Tuning an antibody against a phage tail assembly chaperone

The starting design is an antibody Fv modelled against a largely helical patch of a phage tail assembly chaperone from Pseudomonadota. All structures and outcomes here are computed predictions, so experiments might tell a different story.

The target: MTNVTITPSEQIIKAATKELVVDDALGRKITLRKPSPLANLDFAKAAGGSELNMLYLAEVAHLKFVCAIDGEPVPTPASEAQLRALYQRLGEEGNEAAQRGVAASFINVATSESELKNS

The starting design: VH: QVQLVESGGGVVRPGRSLRLSCAASGFTISEYDMNWVRQAPGKGLEWVAYIMQFYLFKYYRDSVKGRFTISRDDSKNTLYLQMNSLRTEDTAVYYCARRDLTRERGSLTLYGMDVWGLGTTVTVSS VL: DIVMTQSPLSLSVTPGEPASISCRSSQSLLYGNGENFLDWYLQKPGHSPQLLIYLASNRFSGVPDRFSGSGSGTEYTLKISRVEAEDVGVYYCMQGHYVVSTFGQGTKLEIK

In silico complex, binder last:
Amino acid sequence: MTNVTITPSEQIIKAATKELVVDDALGRKITLRKPSPLANLDFAKAAGGSELNMLYLAEVAHLKFVCAIDGEPVPTPASEAQLRALYQRLGEEGNEAAQRGVAASFINVATSESELKNS
Amino acid sequence: QVQLVESGGGVVRPGRSLRLSCAASGFTISEYDMNWVRQAPGKGLEWVAYIMQFYLFKYYRDSVKGRFTISRDDSKNTLYLQMNSLRTEDTAVYYCARRDLTRERGSLTLYGMDVWGLGTTVTVSS
Amino acid sequence: DIVMTQSPLSLSVTPGEPASISCRSSQSLLYGNGENFLDWYLQKPGHSPQLLIYLASNRFSGVPDRFSGSGSGTEYTLKISRVEAEDVGVYYCMQGHYVVSTFGQGTKLEIK
Repeated sequence: MTNVTITPSEQIIKAATKELVVDDALGRKITLRKPSPLANLDFAKAAGGSELNMLYLAEVAHLKFVCAIDGEPVPTPASEAQLRALYQRLGEEGNEAAQRGVAASFINVATSESELKNS
Repeated sequence: QVQLVESGGGVVRPGRSLRLSCAASGFTISEYDMNWVRQAPGKGLEWVAYIMQFYLFKYYRDSVKGRFTISRDDSKNTLYLQMNSLRTEDTAVYYCARRDLTRERGSLTLYGMDVWGLGTTVTVSS
Repeated sequence: DIVMTQSPLSLSVTPGEPASISCRSSQSLLYGNGENFLDWYLQKPGHSPQLLIYLASNRFSGVPDRFSGSGSGTEYTLKISRVEAEDVGVYYCMQGHYVVSTFGQGTKLEIK
């Protein structure tokens, strides 16, 4: 493993952005990242805002974490049409892998420090 | 035995803050959607906020958005409600409640709020 | 927000007689999978609420079979086939279909 020297500002930026790569059953590599505040807003609009269905959200919420498929960038869905297109593109195998990866990295991580800052 | 116990209620003046806690025992709170529901004296039930077990999404009723923050500490198996800029209309008994959303054989099922705490009283008065 | 409207708001029933409570939502609670996301709760005097019915018609574990729920879309009904003294309290419907949940106003059930 090669160690790379990173400047202090790059270290801060790098530490603030965490990526996870998961493999789906078709052998694709799905890259996951915490969505930016703007991506969260766009996703909320795409998913129906305050009229958002609970089960629909449970089925599609992982999509806002998807940022690349096989290294090719994927924008956060900003409309229901884009959301449905990404869901269909991932298919059964891609959605399973992305859901599993989000659950493992972005939900099960201890949040004590983050919650203290936010409260 | 499955149980929720709220604490942190009290009497405060408008504009002040309180933090409610909801300690869970007999189950792991990260496996459930967790809710705050309130009931003003002599009034009906009013949903306040929830935190989704998946993705940690947080949703609030409009009247508390920006003032209240729901959070969860999984290491303490405890749900919180931080209530800032309290108003007299926030006076109520506050309940926490769990809600199960499970995937069985590929199918999602959303259950009701099956376990409720005993409630903690918040009084906001001049 | 989805408005949940219950009727009647108060009900006085002779023990052993049936009771019926209706709940209407301002929007459909029917999801594309065929489920209606409507719950019924009972709050007995001095107690926390307890779940009776979920998904419009499913009795929660331990709820007597004299309680039944029905309905679809925007109209739902809770029925008690024979009211007993222990059924006294306030009944609430709740929609859990959308991320912003809402309760009905409540129906107080009393024994004559």

HC and LC mark the antibody's heavy and light chains, each numbered sequentially. The light chain meets the target around S50 to L55, with backbone hydrogen bonds from LC H97 and V99. HC Y50 and L110 rest against target M54, the second heavy-chain loop covers target L57, A61 and their neighbours, and HC R103 forms a salt bridge with target E59.

How does HC F57E, replacing a ring that lies against target L57, A61 and K64, alter the interaction? The predicted interaction is enhanced. The glutamate still touches target L57 and forms a salt bridge with K64, whose positive charge probably favours an acid over a ring. This mutant becomes the working design.

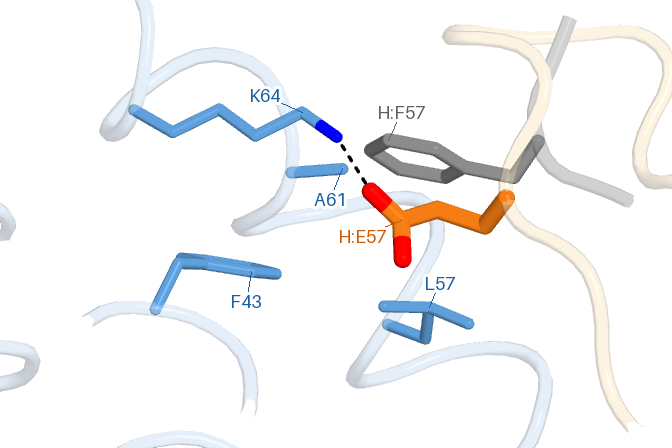
HC F57E near target F43, L57, A61 and K64, with the old side chain gray, the new one orange and target residues blue. Each close-up shows one of several predicted models, with close polar atoms joined by dashes; the text goes by what most predictions agree on, which may be fewer bonds.

Would HC L56M, at a leucine with no steady target contact, hurt binding? No, the prediction shows no real effect. Methionine reaches target I107 and V109, but HC L108 loses target L55, perhaps cancelling the gain. The leucine stays.

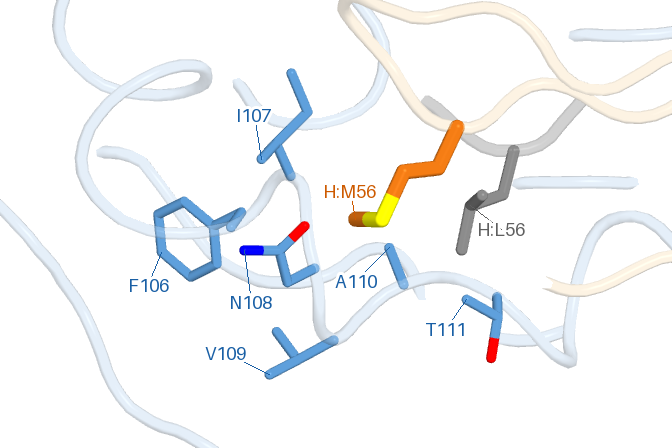
HC L56M beside target F106 through T111.

LC H97 lies against target N53 and hydrogen-bonds to both N53 and M54. Will LC H97S let the binder engage more strongly? No, it is expected to bind about as strongly, and the change is dropped. Serine loses the side-chain contacts but keeps the backbone bonds, which may be what matters here. LC Y31 also gains a hydrogen bond to the backbone of target Y56.

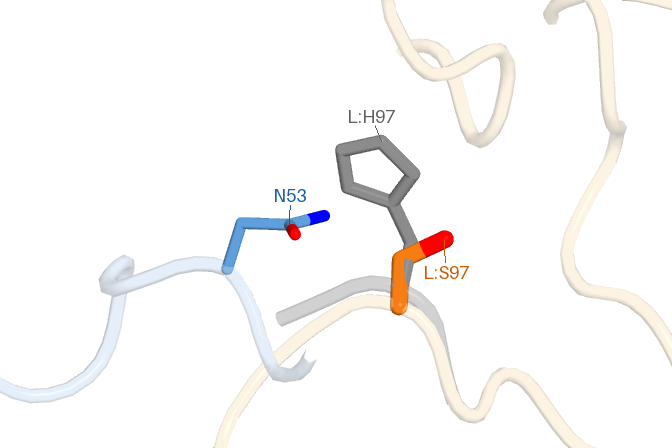
LC H97S beside target N53.

What does HC R103Y do, given the arginine's salt bridge with target E59? It diminishes the modelled interaction. Tyrosine only grazes that glutamate and offers no opposite charge, which likely explains the loss. The arginine stays.

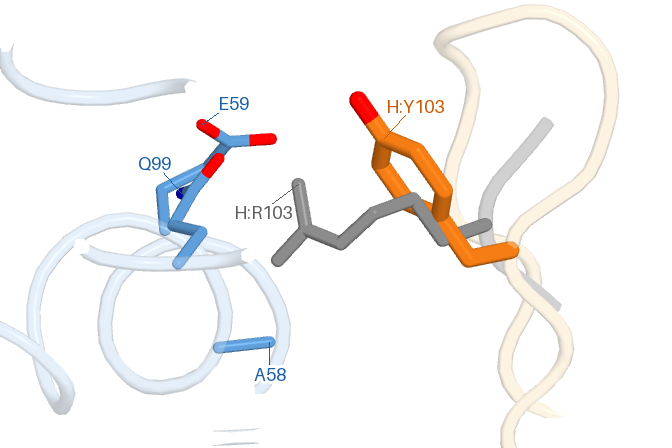
HC R103Y with target A58, E59 and Q99.

Would HC Y55Q hurt, removing a ring nestled against target A61, H62 and V102? No, little effect is predicted. Glutamine makes no steady contact, while HC F54 picks up target A103 and may compensate. The working design keeps its tyrosine.

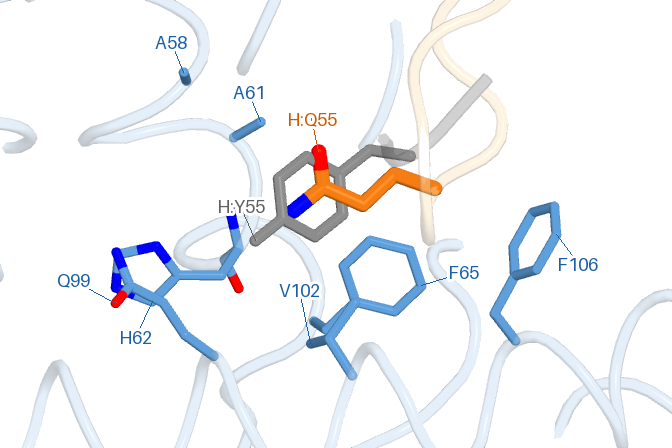
HC Y55Q with target residues including A61, H62, F65 and V102.

HC M52 touches target L57 and A58, HC L108 touches target L55, A58 and E59, and LC V99 sits among target S50, L52, M54 and L57. Will HC M52F, HC L108F and LC V99S together tighten the hold? No, predicted binding is weaker, and none is kept. The mutant cannot be placed on the target with confidence, so there are no reliable contacts to explain the loss.

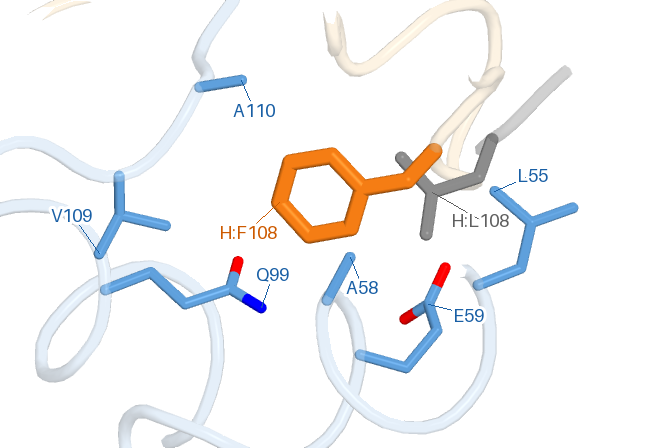
HC L108F with target residues including L55, A58 and E59.

How does LC Y98R, at a tyrosine resting against target E51, affect the interaction? The computed interaction is enhanced. Arginine keeps that contact and adds both a salt bridge to target E51 and a hydrogen bond to its backbone. Pairing with the target's charge is again the likely benefit, and the change joins HC F57E in the working design.

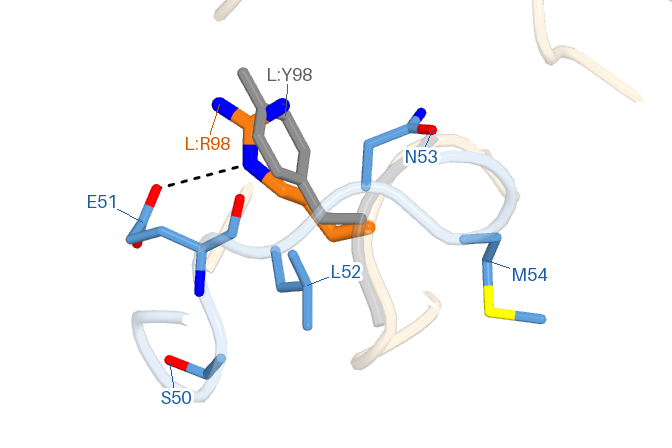
LC Y98R beside target S50 through M54.

Would HC K58E, reversing a charge that has no steady target contact, hurt binding? No, it is predicted to make no real difference. The glutamate finds no partner either, which probably explains the indifference. The change is set aside.

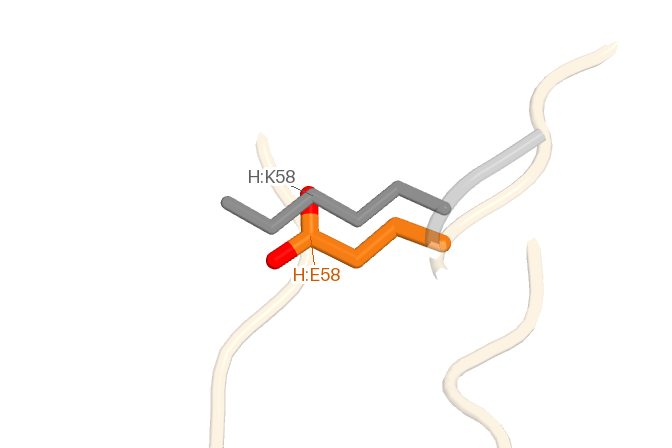
HC K58E, with no target residue close enough to draw.

With LC R98 in place and HC L56 still lacking a steady contact, will HC L56M strengthen binding? No, the expected strength is about the same. This time methionine makes no lasting contact, and HC Y55 loses target F65. The working design is unchanged.

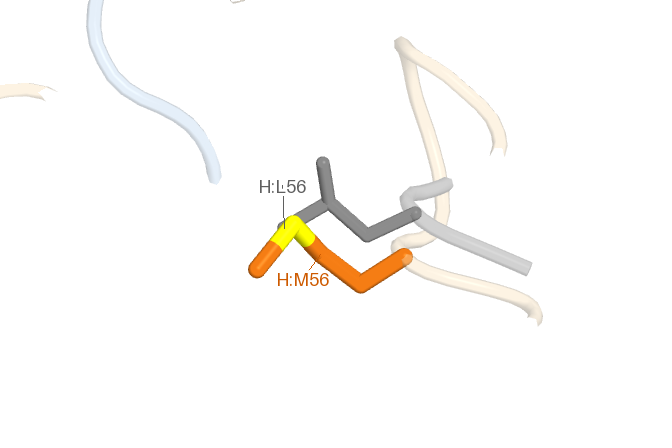
HC L56M, with no target residue within drawing range.

HC D33 brushes target M54, HC Y50 rests against it, and HC Y55 touches target A61, H62, F65, V102 and I107. What do HC D33S, Y50L and Y55W do together? They diminish the predicted interaction and are discarded. The binder shifts, the serine and leucine only skim target M54, and the tryptophan retains just target I107. HC M52 and Y59 find new contacts, while target A58 slips from HC M52 and target L57 from LC V99. Poorer aromatic packing is a plausible cause, though no single change can be blamed.

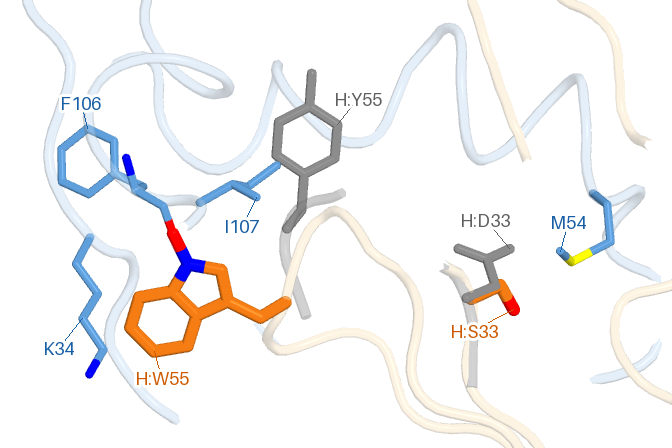
HC Y55W and D33S with target K34, M54, F106 and I107, the old binder laid onto the new pose.

Would HC L110D hurt, replacing a leucine that leans on target M54? Yes, it is predicted to hurt. Aspartate merely brushes target L55, the binder shifts, HC E57 loses target L57, and LC V99 loses its contact and backbone bond with target L52. A charge probably fits poorly on this greasy patch, so the leucine stays.

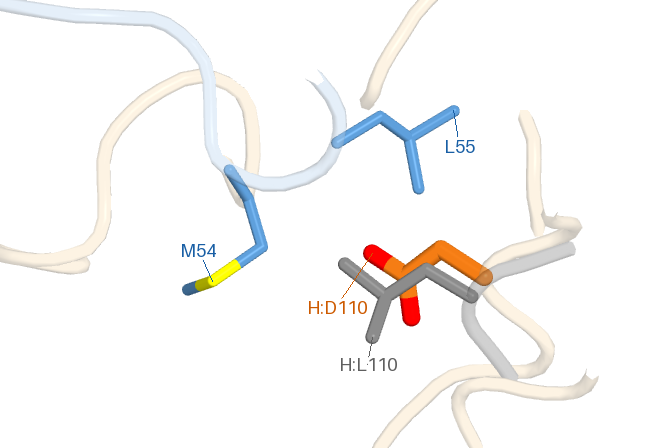
HC L110D beside target M54 and L55.

HC Y50 contacts target M54, HC E57 touches target L57 and pairs with K64, and LC N33 grazes target L55. Will HC Y50V, HC E57F and LC N33F make the binder engage more strongly? No, far less strongly in the prediction, and all are dropped. HC V50 and LC F33 have no steady contacts, while HC F57 lies against target L57, A61 and K64 without the salt bridge. Undoing the earlier gain likely explains part of the drop, and withdrawing a ring from target M54 may add to it.

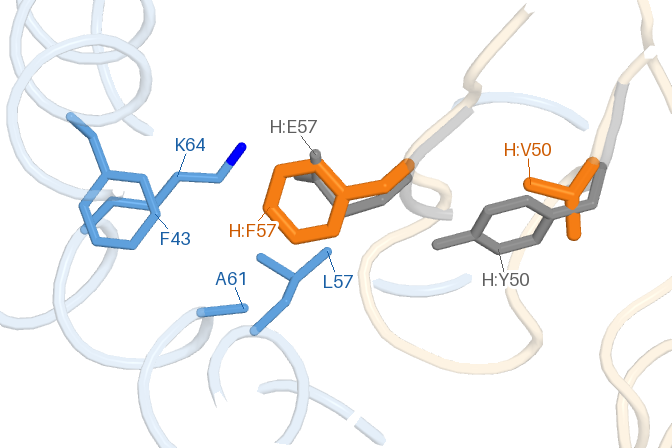
HC E57F and Y50V with target F43, L57, A61 and K64, the old binder laid onto the new pose.

How does HC L101I, at a leucine lightly touching target L55 and A58, alter things? It leaves the modelled interaction essentially unaltered. Isoleucine settles against target L55 and HC M52 gains target A61, but HC Y55 loses target F65. This looks like an even trade, and it is not kept.

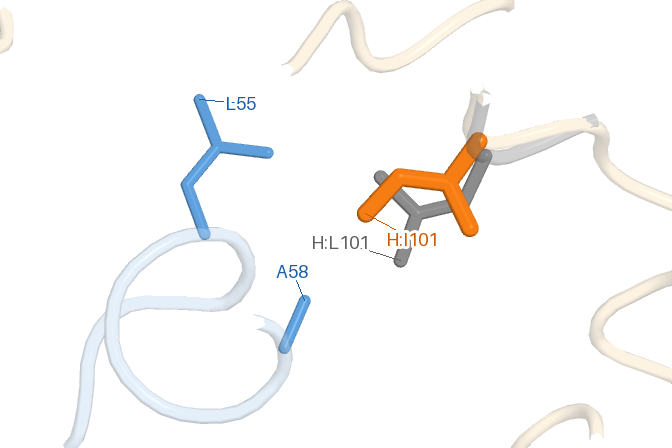
HC L101I with target L55 and A58, the old binder laid onto the new pose.

HC F54 only skims target A58 and I107, and HC L56 and K58 have no steady contacts. Would HC F54S, L56M and K58E together hurt? No, they are actually predicted to help, and all enter the working design. Methionine now nestles against target K34, F65 and F106, and the backbones of HC M56 and Y55 hydrogen-bond to target K64. Serine grazes target A103 and I107, and glutamate has no steady partner. Since HC L56M and K58E each did little alone, the smaller serine may let the loop settle differently, but it was never tested by itself.

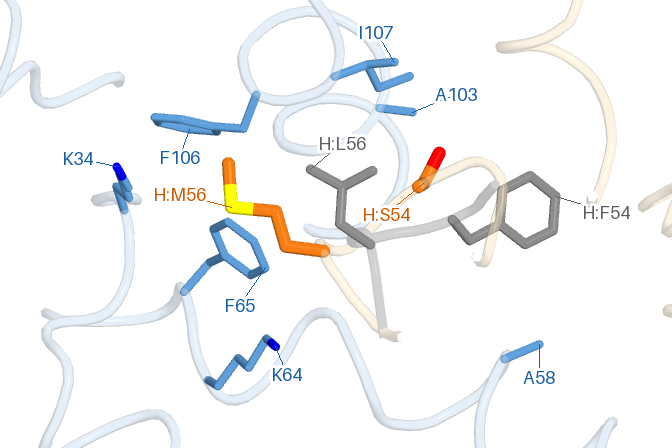
HC L56M and F54S with target residues including K34, K64, F65 and F106.

Will LC E35Q, at a glutamate with no lasting target contact, give a stronger grip? No, the computed grip is about the same. Glutamine just brushes target L55, and new contacts from HC R72 to target N108 and HC Y80 to target A110 bring no evident benefit. The glutamate stays.

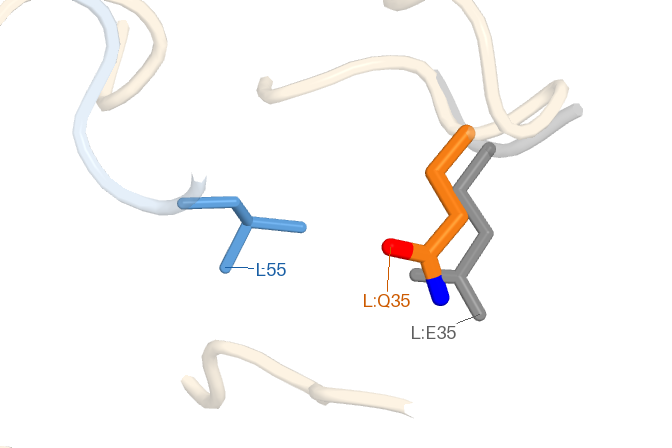
LC E35Q beside target L55.

HC S30 grazes target I107, HC G106 grazes target E59, and HC L108 lies across target L55, A58 and E59. How do HC S30N, G106S and L108D alter the interaction? It is predicted to be greatly diminished, so none is kept. Asparagine hydrogen-bonds to the backbone of target N108, serine makes no steady contact, and aspartate sits close to the negative charge of target E59. Repulsion and lost packing are likely culprits, although no mutant isolates HC L108D.

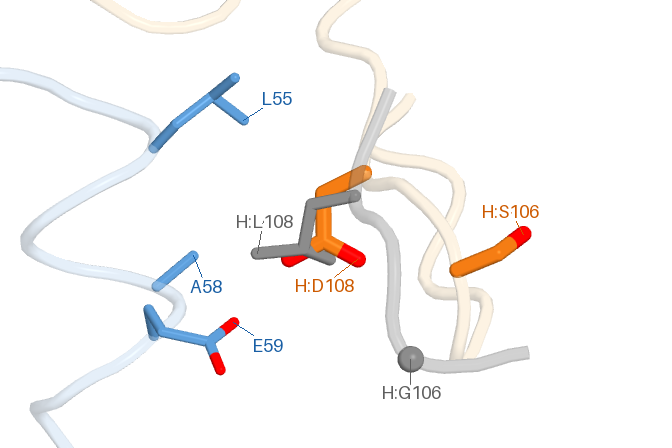
HC L108D and G106S with target L55, A58 and E59.

The best design overall carries HC F54S, L56M, F57E and K58E with LC Y98R, and is predicted to be far better than the start.

Its sequence: VH: QVQLVESGGGVVRPGRSLRLSCAASGFTISEYDMNWVRQAPGKGLEWVAYIMQSYMEEYYRDSVKGRFTISRDDSKNTLYLQMNSLRTEDTAVYYCARRDLTRERGSLTLYGMDVWGLGTTVTVSS VL: DIVMTQSPLSLSVTPGEPASISCRSSQSLLYGNGENFLDWYLQKPGHSPQLLIYLASNRFSGVPDRFSGSGSGTEYTLKISRVEAEDVGVYYCMQGHRVVSTFGQGTKLEIK

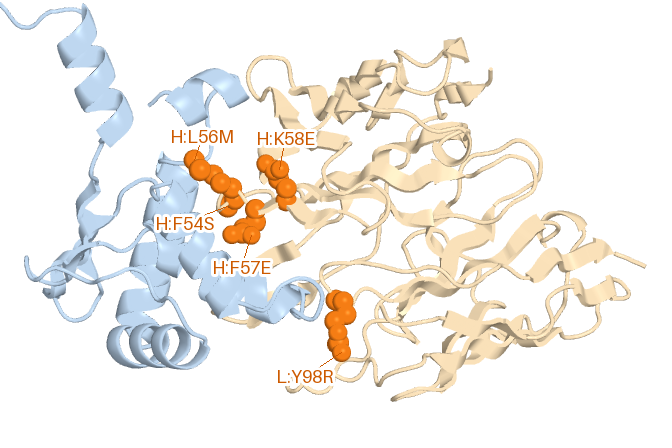
The final complex, with the target pale blue, the binder pale orange and side chains that differ from the start as orange spheres.

Against this target, the predictions favour a hydrophobic centre flanked by complementary charges. The charges are an acid at HC 57 for target K64, and arginines at HC 103 and LC 98 for target E59 and E51. The centre, target M54, L55, L57 and A58, is covered by aromatic or aliphatic side chains at HC 50, 52, 59, 108 and 110 and LC 31, 37 and 99, with backbone bonds from LC 97 and 99 alongside. Methionine at HC 56 is favoured near target F65 and F106 when accompanied by HC S54 and E58.

The predictions argue against putting aspartate at HC 110, and probably at HC 108, or trading a salt bridge for an aromatic ring. Shrinking HC Y50 also looks risky, though that evidence comes only from combined changes.